# An antibody Fv against an MmcQ/YjbR family protein

The target is an MmcQ/YjbR family DNA-binding protein from Actinocatenispora.

Target sequence: MAGATFEQVRGIALGLPGAEEVSTWGTETVFQVGGKMFAVAAPDEPHATVKSTPDEQASLVARDPDTYAVAPTTGRFGWVRVELARVDPAALRALLVAAWRAAAPRRLTTGYDTEPT

Starting Fv, numbered sequentially along each chain: VH: QVQLVESGGGVVRPGRSLRLSCAASGFTISKYGMNWVRQAPGKGLEWVAYIGYKRRVEYYRDSVKGRFTISRDDSKNTLYLQMNSLRTEDTAVYYCARSDIERLPSGRRVSYIAVWGLGTTVTVSS VL: DIVMTQSPLSLSVTPGEPASISCRSSQSLDEFDFFHNFDWYLQKPGHSPQLLIYLTSYRASGVPDRFSGSGSGTEYTLKISRVEAEDVGVYYCMQTGLTSRTFGQGTKLEIK

Predicted structure:
């Protein structure tokens, strides 16, 4: 029974330093740090959308197009749409940590990066 | 028919409190995010507050944070706005409003204010 | 804290002629795409507001096709191809951000 759930996305994201969730008017849940978004998900959606780079997006899609896709709207900024039913949970965690690192203030990332993952 | 009817407005001195109510009929508020929007005399619309339904989050415009509290009682099908430490600039007609969510063919979900109440007048003056 | 600035604040239009209302945001609404929705509302004299256009260009149910919306970034426009007497009132743009909504100051449309 591979894959992940919205609650796992939420649990990983909120476990990161300074991360908070915002319910966007009942449509989706946004995870942000320092006022910058790094992931979007919803309990009734089969996907999560995670901040990345254009290069990493292209690499993920090329390696596993059934799991990873260019995000429909934010894809031009390197965001990745992740099929939760297919994604390896360890890979999901790595994506969310990388997304948070890209969004977070340096003081938060410095403390986190000095510990083994 | 779908309707929102506000009550509880009145004339009060600065620093006092009022509690507004909004009774919904023709639908159940338990499935919708709800808003308060105000309009000062001769002025434009100003969003005040929102309360969610799935997750009971609350958002406020900055000028009312800490003074106003939005709440809902789904069993009574009623939305509330508790207004404390009222100021003259809070003078307005207050509208209760229902947010709807639409899922577009692209899969994107959008939220907008679809149903508006009749309004209740709050006057804050010395 | 996005400010929405409408222009003009008032216009008088001969029936049957076109009208155009602009709304400018203090920040680009494209940056995050997910949650910066842009809508238009009409408040007819003596009435509560009503939705006209949501998500920039989608007409609400019952809104005539003479109303159209467009825009991106910081510049948004509502057009009425042929103004009718029933179109009088005050038009408001609104953006929905992550945790707040902000209206423009309104544009009053009158018939000449």
């Amino acid at each position: 029974m591979a894959g992940a759930t919205f609650e796992q996305v939420r649990g990983i994201a909120l476990g990161l330093p300074g991360a908070e969730e915002v319910s966007t008017w009942g449509t989706e849940t946004v995870f942000q740090v320092g006022g910058k978004m790094f992931a979007v998900a919803a309990p009734d959606e089969p996907h999560a959308t995670v901040k990345s780079t254009p290069d990493e997006q292209a690499s993920l899609v090329a390696r596993d197009p059934d799991t990873y896709a260019v995000a429909p709207t934010t894809g031009r900024f390197g965001w990745v749409r992740v099929e939760l039913a297919r994604v390896d949970p360890a890979a999901l965690r790595a994506l969310l940590v990388a997304a948070w690192r890209a969004a977070a203030p340096r003081r938060l990332t410095t403390g986190y990066d000095t510990e083994p993952t | 028919q779908v309707q929102l009817v506000e009550s509880g407005g009145g004339v009060v001195r600065p620093g006092r409190s009022l509690r507004l109510s909004c009774a919904a009929s023709g639908f159940t508020i338990s499935k919708y995010g709800m808003n308060w929007v105000r309009q000062a005399p001769g002025k434009g619309l100003e969003w005040v507050a929102y309360i969610g339904y799935k997750r009971r989050v609350e958002y406020y415009r900055d000028s009312v944070k800490g003074r106003f509290t939005i709440s809902r009682d789904d069993s009574k099908n009623t939305l509330y706005l508790q207004m404390n430490s009222l100021r003259t600039e809070d003078t307005a007609v207050y509208y209760c409003a229902r947010s709807d969510i639409e899922r577009l063919p692209s899969g994107r979900r959008v939220s907008y204010i679809a149903v508006w109440g009749l309004g209740t007048t709050v006057t804050v003056s010395s | 804290d996005i400010v929405m600035t409408q222009s003009p604040l008032s216009l008088s239009v001969t029936p049957g002629e076109p009208a155009s209302i602009s709304c400018r945001s203090s920040q680009s609404l494209d940056e995050f795409d997910f949650f910066h929705n842009f809508d238009w509302y009409l408040q007819k004299p003596g009435h509560s507001p009503q939705l006209l256009i949501y998500l920039t260009s989608y007409r609400a149910s019952g809104v005539p096709d003479r109303f159209s919306g467009s825009g991106s970034g910081t510049e948004y426009t509502l057009k009425i191809s042929r103004v009718e007497a029933e179109d009088v009132g005050v038009y408001y743009c609104m953006q929905t951000g992550l945790t707040s909504r902000t209206f423009g100051q309104g544009t009053k449309l009158e018939i000449k």

All structures and binding outcomes here are computed predictions, with no measurements behind them.

## 1. Heavy-chain 57 and 109, light-chain 96

The mutant carrying heavy-chain p.Val57His and p.Arg109Thr with light-chain p.Thr96Leu is predicted to associate far less readily than the parent sequence, here the starting Fv.

In the parent sequence, heavy-chain Arg109 forms salt bridges with target Asp44 and Glu45, which a short, neutral threonine cannot reproduce. Heavy-chain Val57 rests on target Ser23, and light-chain Thr96 on target Trp25. The mutant cannot be placed reliably on the target, so the lost charge is only one possible cause.

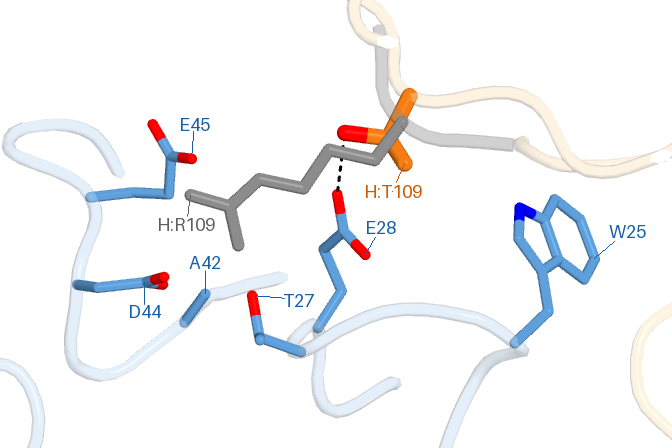
Heavy-chain p.Arg109Thr, with the old side chain in gray, the new in orange, and target residues including Thr27, Asp44 and Glu45 in blue. These views use one predicted model apiece and draw its polar contacts as dashes; the description keeps to bonds found in a majority of the models.

## 2. Heavy-chain 50, light-chain 33 and 34

By the model's reckoning, heavy-chain p.Tyr50Met with light-chain p.Asp33Asn and p.Phe34Asn makes a weaker binder than the parent sequence.

The methionine still lies against target Trp25 but lacks the tyrosine's hydrogen bond to its backbone. Light-chain Asn33 gives up a salt bridge to target Arg76, and Asn34 abandons the phenylalanine's contacts with target Val40, Thr49, Thr74 and Trp79. Both polar and nonpolar losses may contribute.

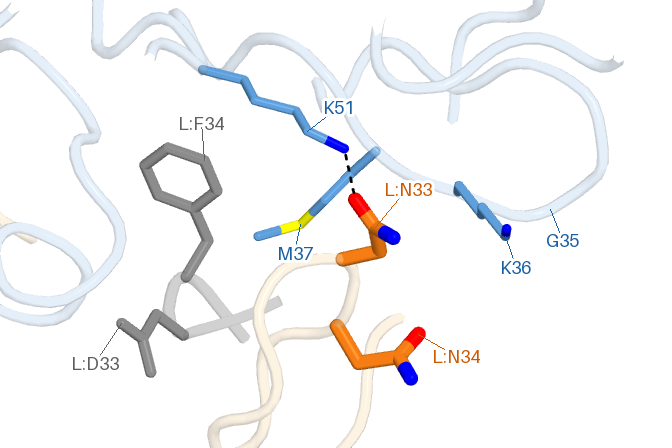
Light-chain p.Phe34Asn and p.Asp33Asn near target Lys36, Met37 and Lys51, with the old binder overlaid on the new pose.

## 3. Heavy-chain 59 and 110, light-chain 34

Heavy-chain p.Tyr59Phe and p.Val110Asn are evaluated with light-chain p.Phe34Thr, and the predicted effect on binding is unfavorable.

Without a hydroxyl, heavy-chain Phe59 loses the hydrogen bond to the target Ser23 backbone, although its ring stays on Trp25. Heavy-chain position 110 makes little contact in either form. Light-chain position 34 again loses its aromatic packing, which suggests that small polar residues suit it poorly in this pose.

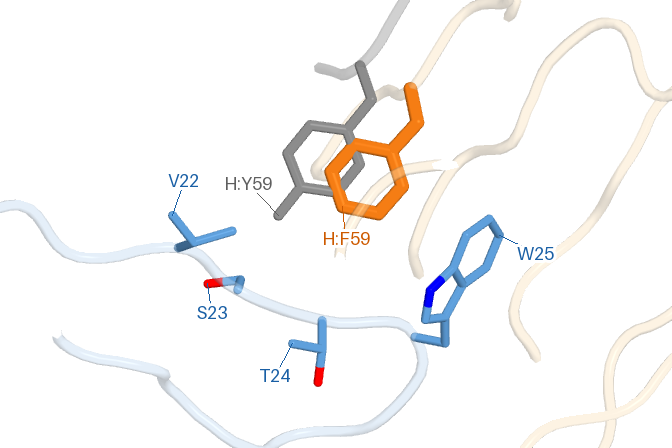
Heavy-chain p.Tyr59Phe beside target Ser23, Thr24 and Trp25.

## 4. Heavy-chain 111, light-chain 96 and 98

Consider heavy-chain p.Ser111Phe with light-chain p.Thr96Asp and p.Leu98Val. Together they hurt predicted binding severely.

All three original residues border target Trp25, to which light-chain Leu98 hydrogen-bonds through its backbone. Phenylalanine might crowd the indole, and aspartate might bury an unpaired charge beside it, but no dependable model of the complex emerges to test either idea.

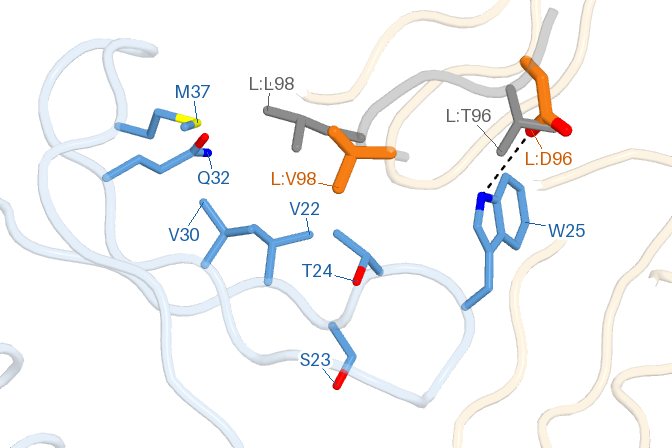
Light-chain p.Leu98Val and p.Thr96Asp near target Trp25, Val30 and Met37.

## 5. Light-chain 33 and 96

With light-chain p.Asp33Leu and p.Thr96Ser, the Fv is expected to associate more readily than the parent sequence. Both replacements are carried forward.

The leucine keeps contact with target Thr73 while surrendering the Arg76 salt bridge, so that ion pair appears dispensable. The smaller serine largely withdraws from target Trp25, and heavy-chain Ser111 now meets it, although light-chain Leu98 loses its hydrogen bond. These contacts do not readily explain the gain.

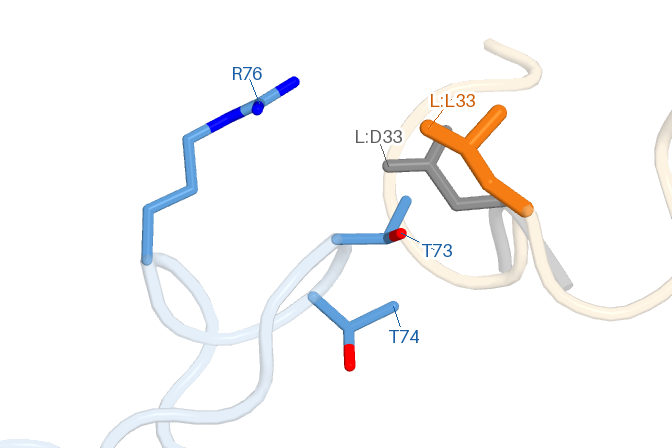
Light-chain p.Asp33Leu beside target Thr73, Thr74 and Arg76.

## 6. Heavy-chain 106 and 111, light-chain 33

As modelled, the mutant combining heavy-chain p.Ser106Asp and p.Ser111Ala with light-chain p.Leu33Tyr is a stronger binder, and it becomes the parent sequence.

Heavy-chain position 106, previously unengaged, now touches target Pro72 and hydrogen-bonds through its backbone to Arg81. Nearby, heavy-chain Arg108 gains contacts with target Pro72 and Thr73. The alanine stays against target Trp25, while the tyrosine reaches Val40 instead of Thr73. A broader heavy-chain footprint may help, though no replacement is isolated.

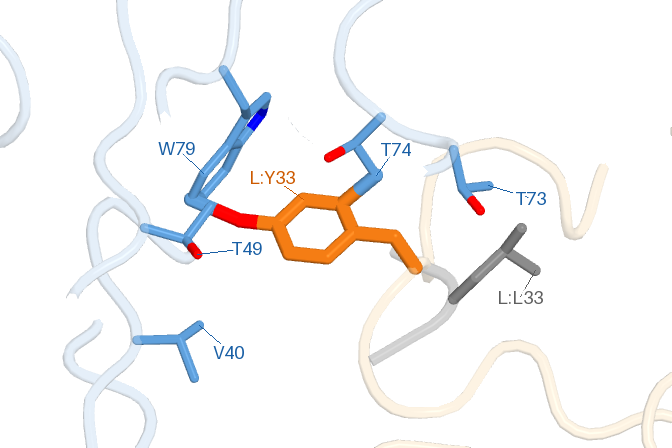
Light-chain p.Leu33Tyr among target Val40, Thr73 and Trp79.

## 7. Heavy-chain 55 and 57, light-chain 101

When heavy-chain p.Arg55Val and p.Val57Thr are assessed with light-chain p.Arg101His, the computed verdict on binding is strongly unfavorable.

Heavy-chain Val55 escapes the like charge of target Arg10 but forfeits the Glu21 salt bridge, and the new threonine only grazes target Ser23. The histidine maintains contact with target Trp25, whereas heavy-chain Trp47 loses it. Disturbed packing around that indole may compound the other losses.

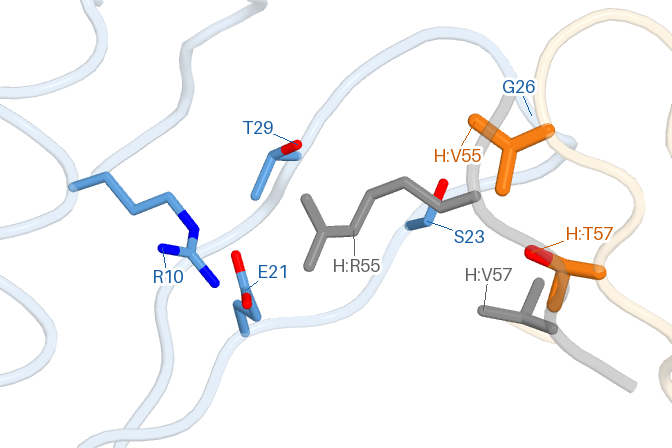
Heavy-chain p.Arg55Val and p.Val57Thr near target Arg10, Glu21 and Ser23.

## 8. Heavy-chain 109, light-chain 33 and 101

Take heavy-chain p.Arg109Glu with light-chain p.Tyr33His and p.Arg101Lys. The combination impairs predicted binding.

The glutamate hydrogen-bonds to target Thr27, but it loses the salt bridges to Asp44 and Glu45 and brings negative charge close to Glu28. This acidic patch probably prefers a cation. The histidine also leaves target Val40, while the lysine preserves contact with Trp25.

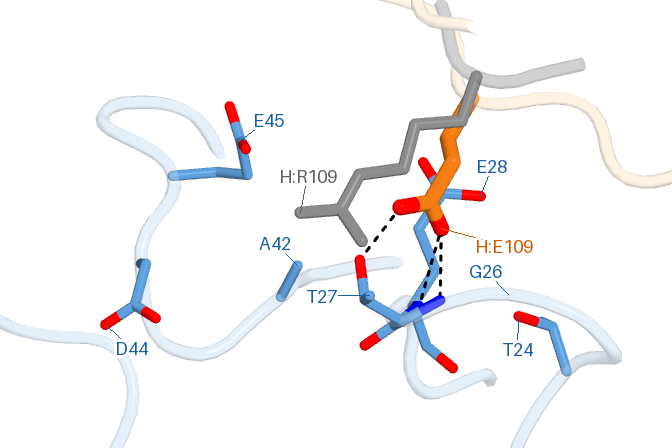
Heavy-chain p.Arg109Glu with target Thr27, Glu28, Asp44 and Glu45.

## 9. Heavy-chain 112, light-chain 32 and 100

The mutant bearing heavy-chain p.Tyr112Ile with light-chain p.Phe32Glu and p.Ser100Thr is predicted to associate more readily than the parent sequence. All three replacements are retained.

Where the phenylalanine had no stable partner, light-chain Glu32 pairs with target Lys51, lies against Phe77 and hydrogen-bonds through its own backbone to Trp79. The pose shifts, bringing light-chain Tyr33 onto target Lys36. The other two replacements make little or no contact, so glutamate is a plausible contributor, but their effects on loop shape cannot be excluded.

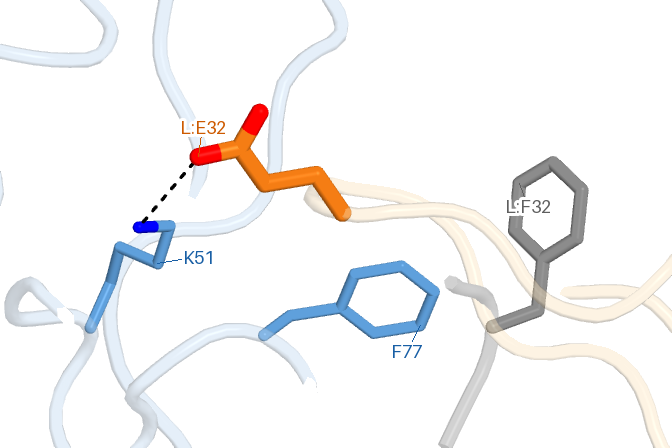
Light-chain p.Phe32Glu with target Lys51 and Phe77, the old binder superimposed on the new pose.

## 10. Heavy-chain 106, light-chain 34 and 98

By the model's estimate, heavy-chain p.Asp106Gly with light-chain p.Phe34Glu and p.Leu98Lys yields a far weaker binder than the parent sequence.

Glycine preserves the backbone bond to target Arg81, and light-chain position 34 is already peripheral in the shifted pose. The lysine trades nonpolar contact with target Val30 for hydrogen bonds to Gln32 and Gly35. These may not repay the cost of stripping water from new charges near target Val30 and Met37.

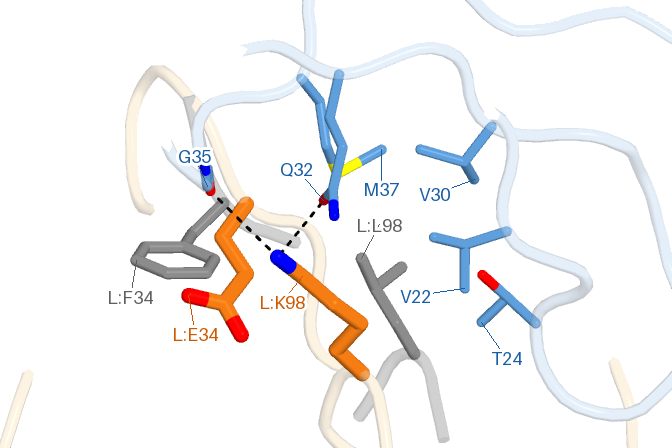
Light-chain p.Leu98Lys and p.Phe34Glu near target Val30, Gln32, Gly35 and Met37.

## 11. Heavy-chain 55 and 108, light-chain 98

Heavy-chain p.Arg55Gly and p.Arg108Tyr are evaluated alongside light-chain p.Leu98Pro, and the binding prediction is unfavorable.

Glycine loses the arginine's bonds to target Glu21 and Ser23, and neighboring heavy-chain Lys54 loses its salt bridge to target Asp44. Tyrosine touches target Pro72 and Thr73 without the former hydrogen bond. Proline lets go of target Val30. Glycine and proline could also alter the conformations of their loops.

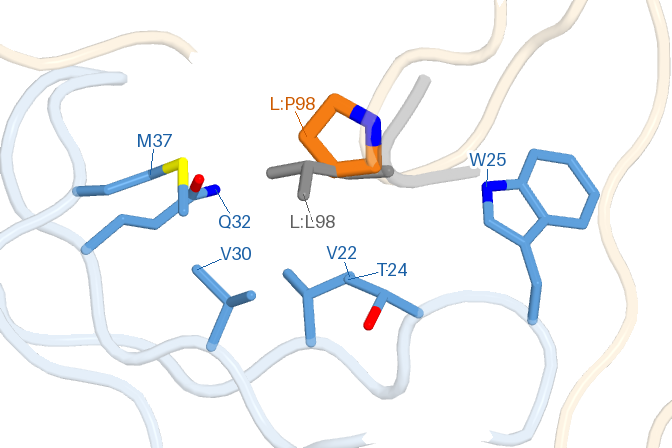
Light-chain p.Leu98Pro near target Val22, Trp25 and Val30.

## 12. Light-chain 33, 99 and 101

Now consider light-chain p.Tyr33Asn, p.Thr99Glu and p.Arg101Lys. They weaken modelled binding.

In the parent sequence, the tyrosine spans target Lys36, Lys51 and Ala103 and hydrogen-bonds to the backbones of Met37 and Ala102. Asparagine keeps only the Lys36 contact. The new glutamate meets target Val22 and the lysine stays on Trp25, so the missing aromatic ring is the most visible suspect.

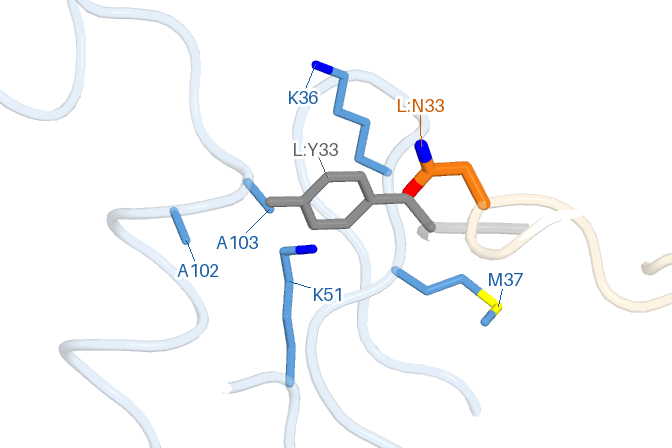
Light-chain p.Tyr33Asn among target Lys36, Met37, Lys51, Ala102 and Ala103.

## 13. Heavy-chain 55 and 108

With heavy-chain p.Arg55Glu and p.Arg108Tyr, the Fv is expected to associate about as readily as the parent sequence, which stays in place.

Bonds to target Glu21, Ser23 and Thr73 disappear at little apparent cost. Relief of repulsion from target Arg10 may compensate, or these bonds may be worth little. The poorer predictions with valine or glycine at heavy-chain position 55 therefore probably involve more than the loss of arginine.

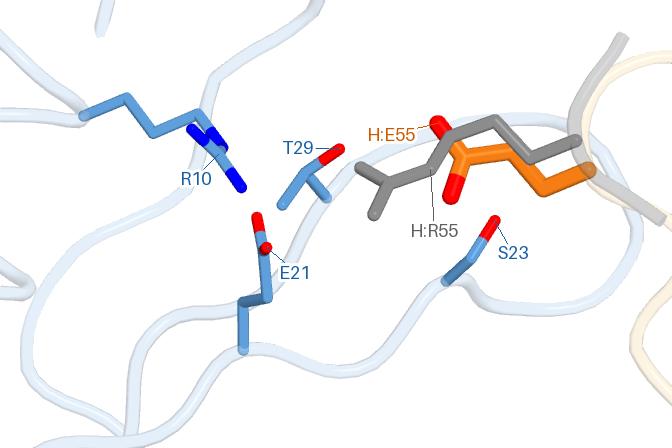
Heavy-chain p.Arg55Glu near target Arg10, Glu21 and Ser23.

## 14. Light-chain 31 and 32

In the model, the light-chain p.Glu31Trp and p.Glu32Met mutant is a weaker binder than the parent sequence.

Tryptophan settles against target Phe77, but methionine loses the Lys51 salt bridge and the backbone bond to Trp79. Light-chain Tyr33 also slips from target Lys36 and its backbone pairing with Met37. The added aromatic contact seems insufficient to replace this network.

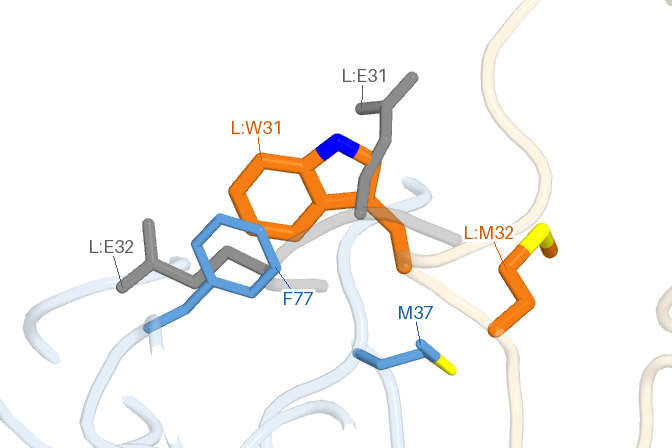
Light-chain p.Glu32Met and p.Glu31Trp near target Met37 and Phe77, with the old binder overlaid on the new pose.

## What the target asks of a binder

The best design is mutant 9, predicted to bind far better than the starting Fv, with a confidently modelled interface. It carries heavy-chain p.Ser106Asp, p.Ser111Ala and p.Tyr112Ile, and light-chain p.Phe32Glu, p.Asp33Tyr, p.Thr96Ser and p.Ser100Thr.

Final sequence: VH: QVQLVESGGGVVRPGRSLRLSCAASGFTISKYGMNWVRQAPGKGLEWVAYIGYKRRVEYYRDSVKGRFTISRDDSKNTLYLQMNSLRTEDTAVYYCARSDIERLPDGRRVAIIAVWGLGTTVTVSS VL: DIVMTQSPLSLSVTPGEPASISCRSSQSLDEEYFFHNFDWYLQKPGHSPQLLIYLTSYRASGVPDRFSGSGSGTEYTLKISRVEAEDVGVYYCMQSGLTTRTFGQGTKLEIK

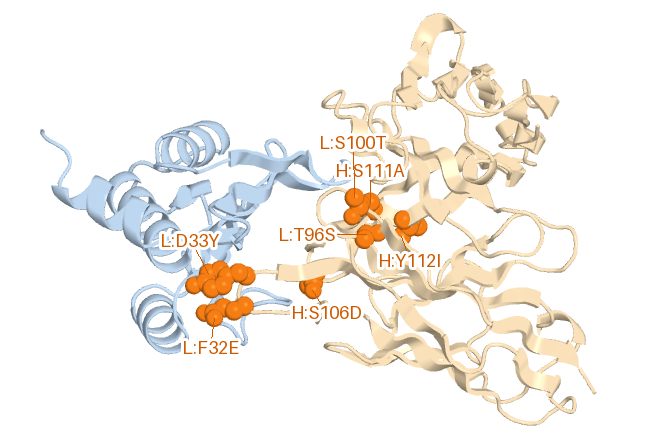
The whole final complex, with the target in pale blue, the binder in pale orange and side chains that differ from the start as orange spheres.

Because every mutant combines replacements, preferences at single positions remain inferences. The predictions favor surrounding target Trp25 with heavy-chain Trp47, Tyr50 and Tyr59 and light-chain Arg101, with small residues at heavy-chain 111 and light-chain 96. They favor cations opposite target Asp44 and Glu45, supplied by heavy-chain Lys54, Arg103 and Arg109. In the light chain, they favor an acidic residue at 32 facing target Lys51, tyrosine at 33 beside target Lys36, and leucine at 98 against target Val30.

The predictions argue against reversing the charge at heavy-chain 109, adding bulk at heavy-chain 111, placing a larger or charged residue at light-chain 96, or exchanging light-chain Phe34 or Leu98 for polar residues. Not every salt bridge needs preserving: the one from heavy-chain Arg55, which faces both positive and negative target residues, appears replaceable.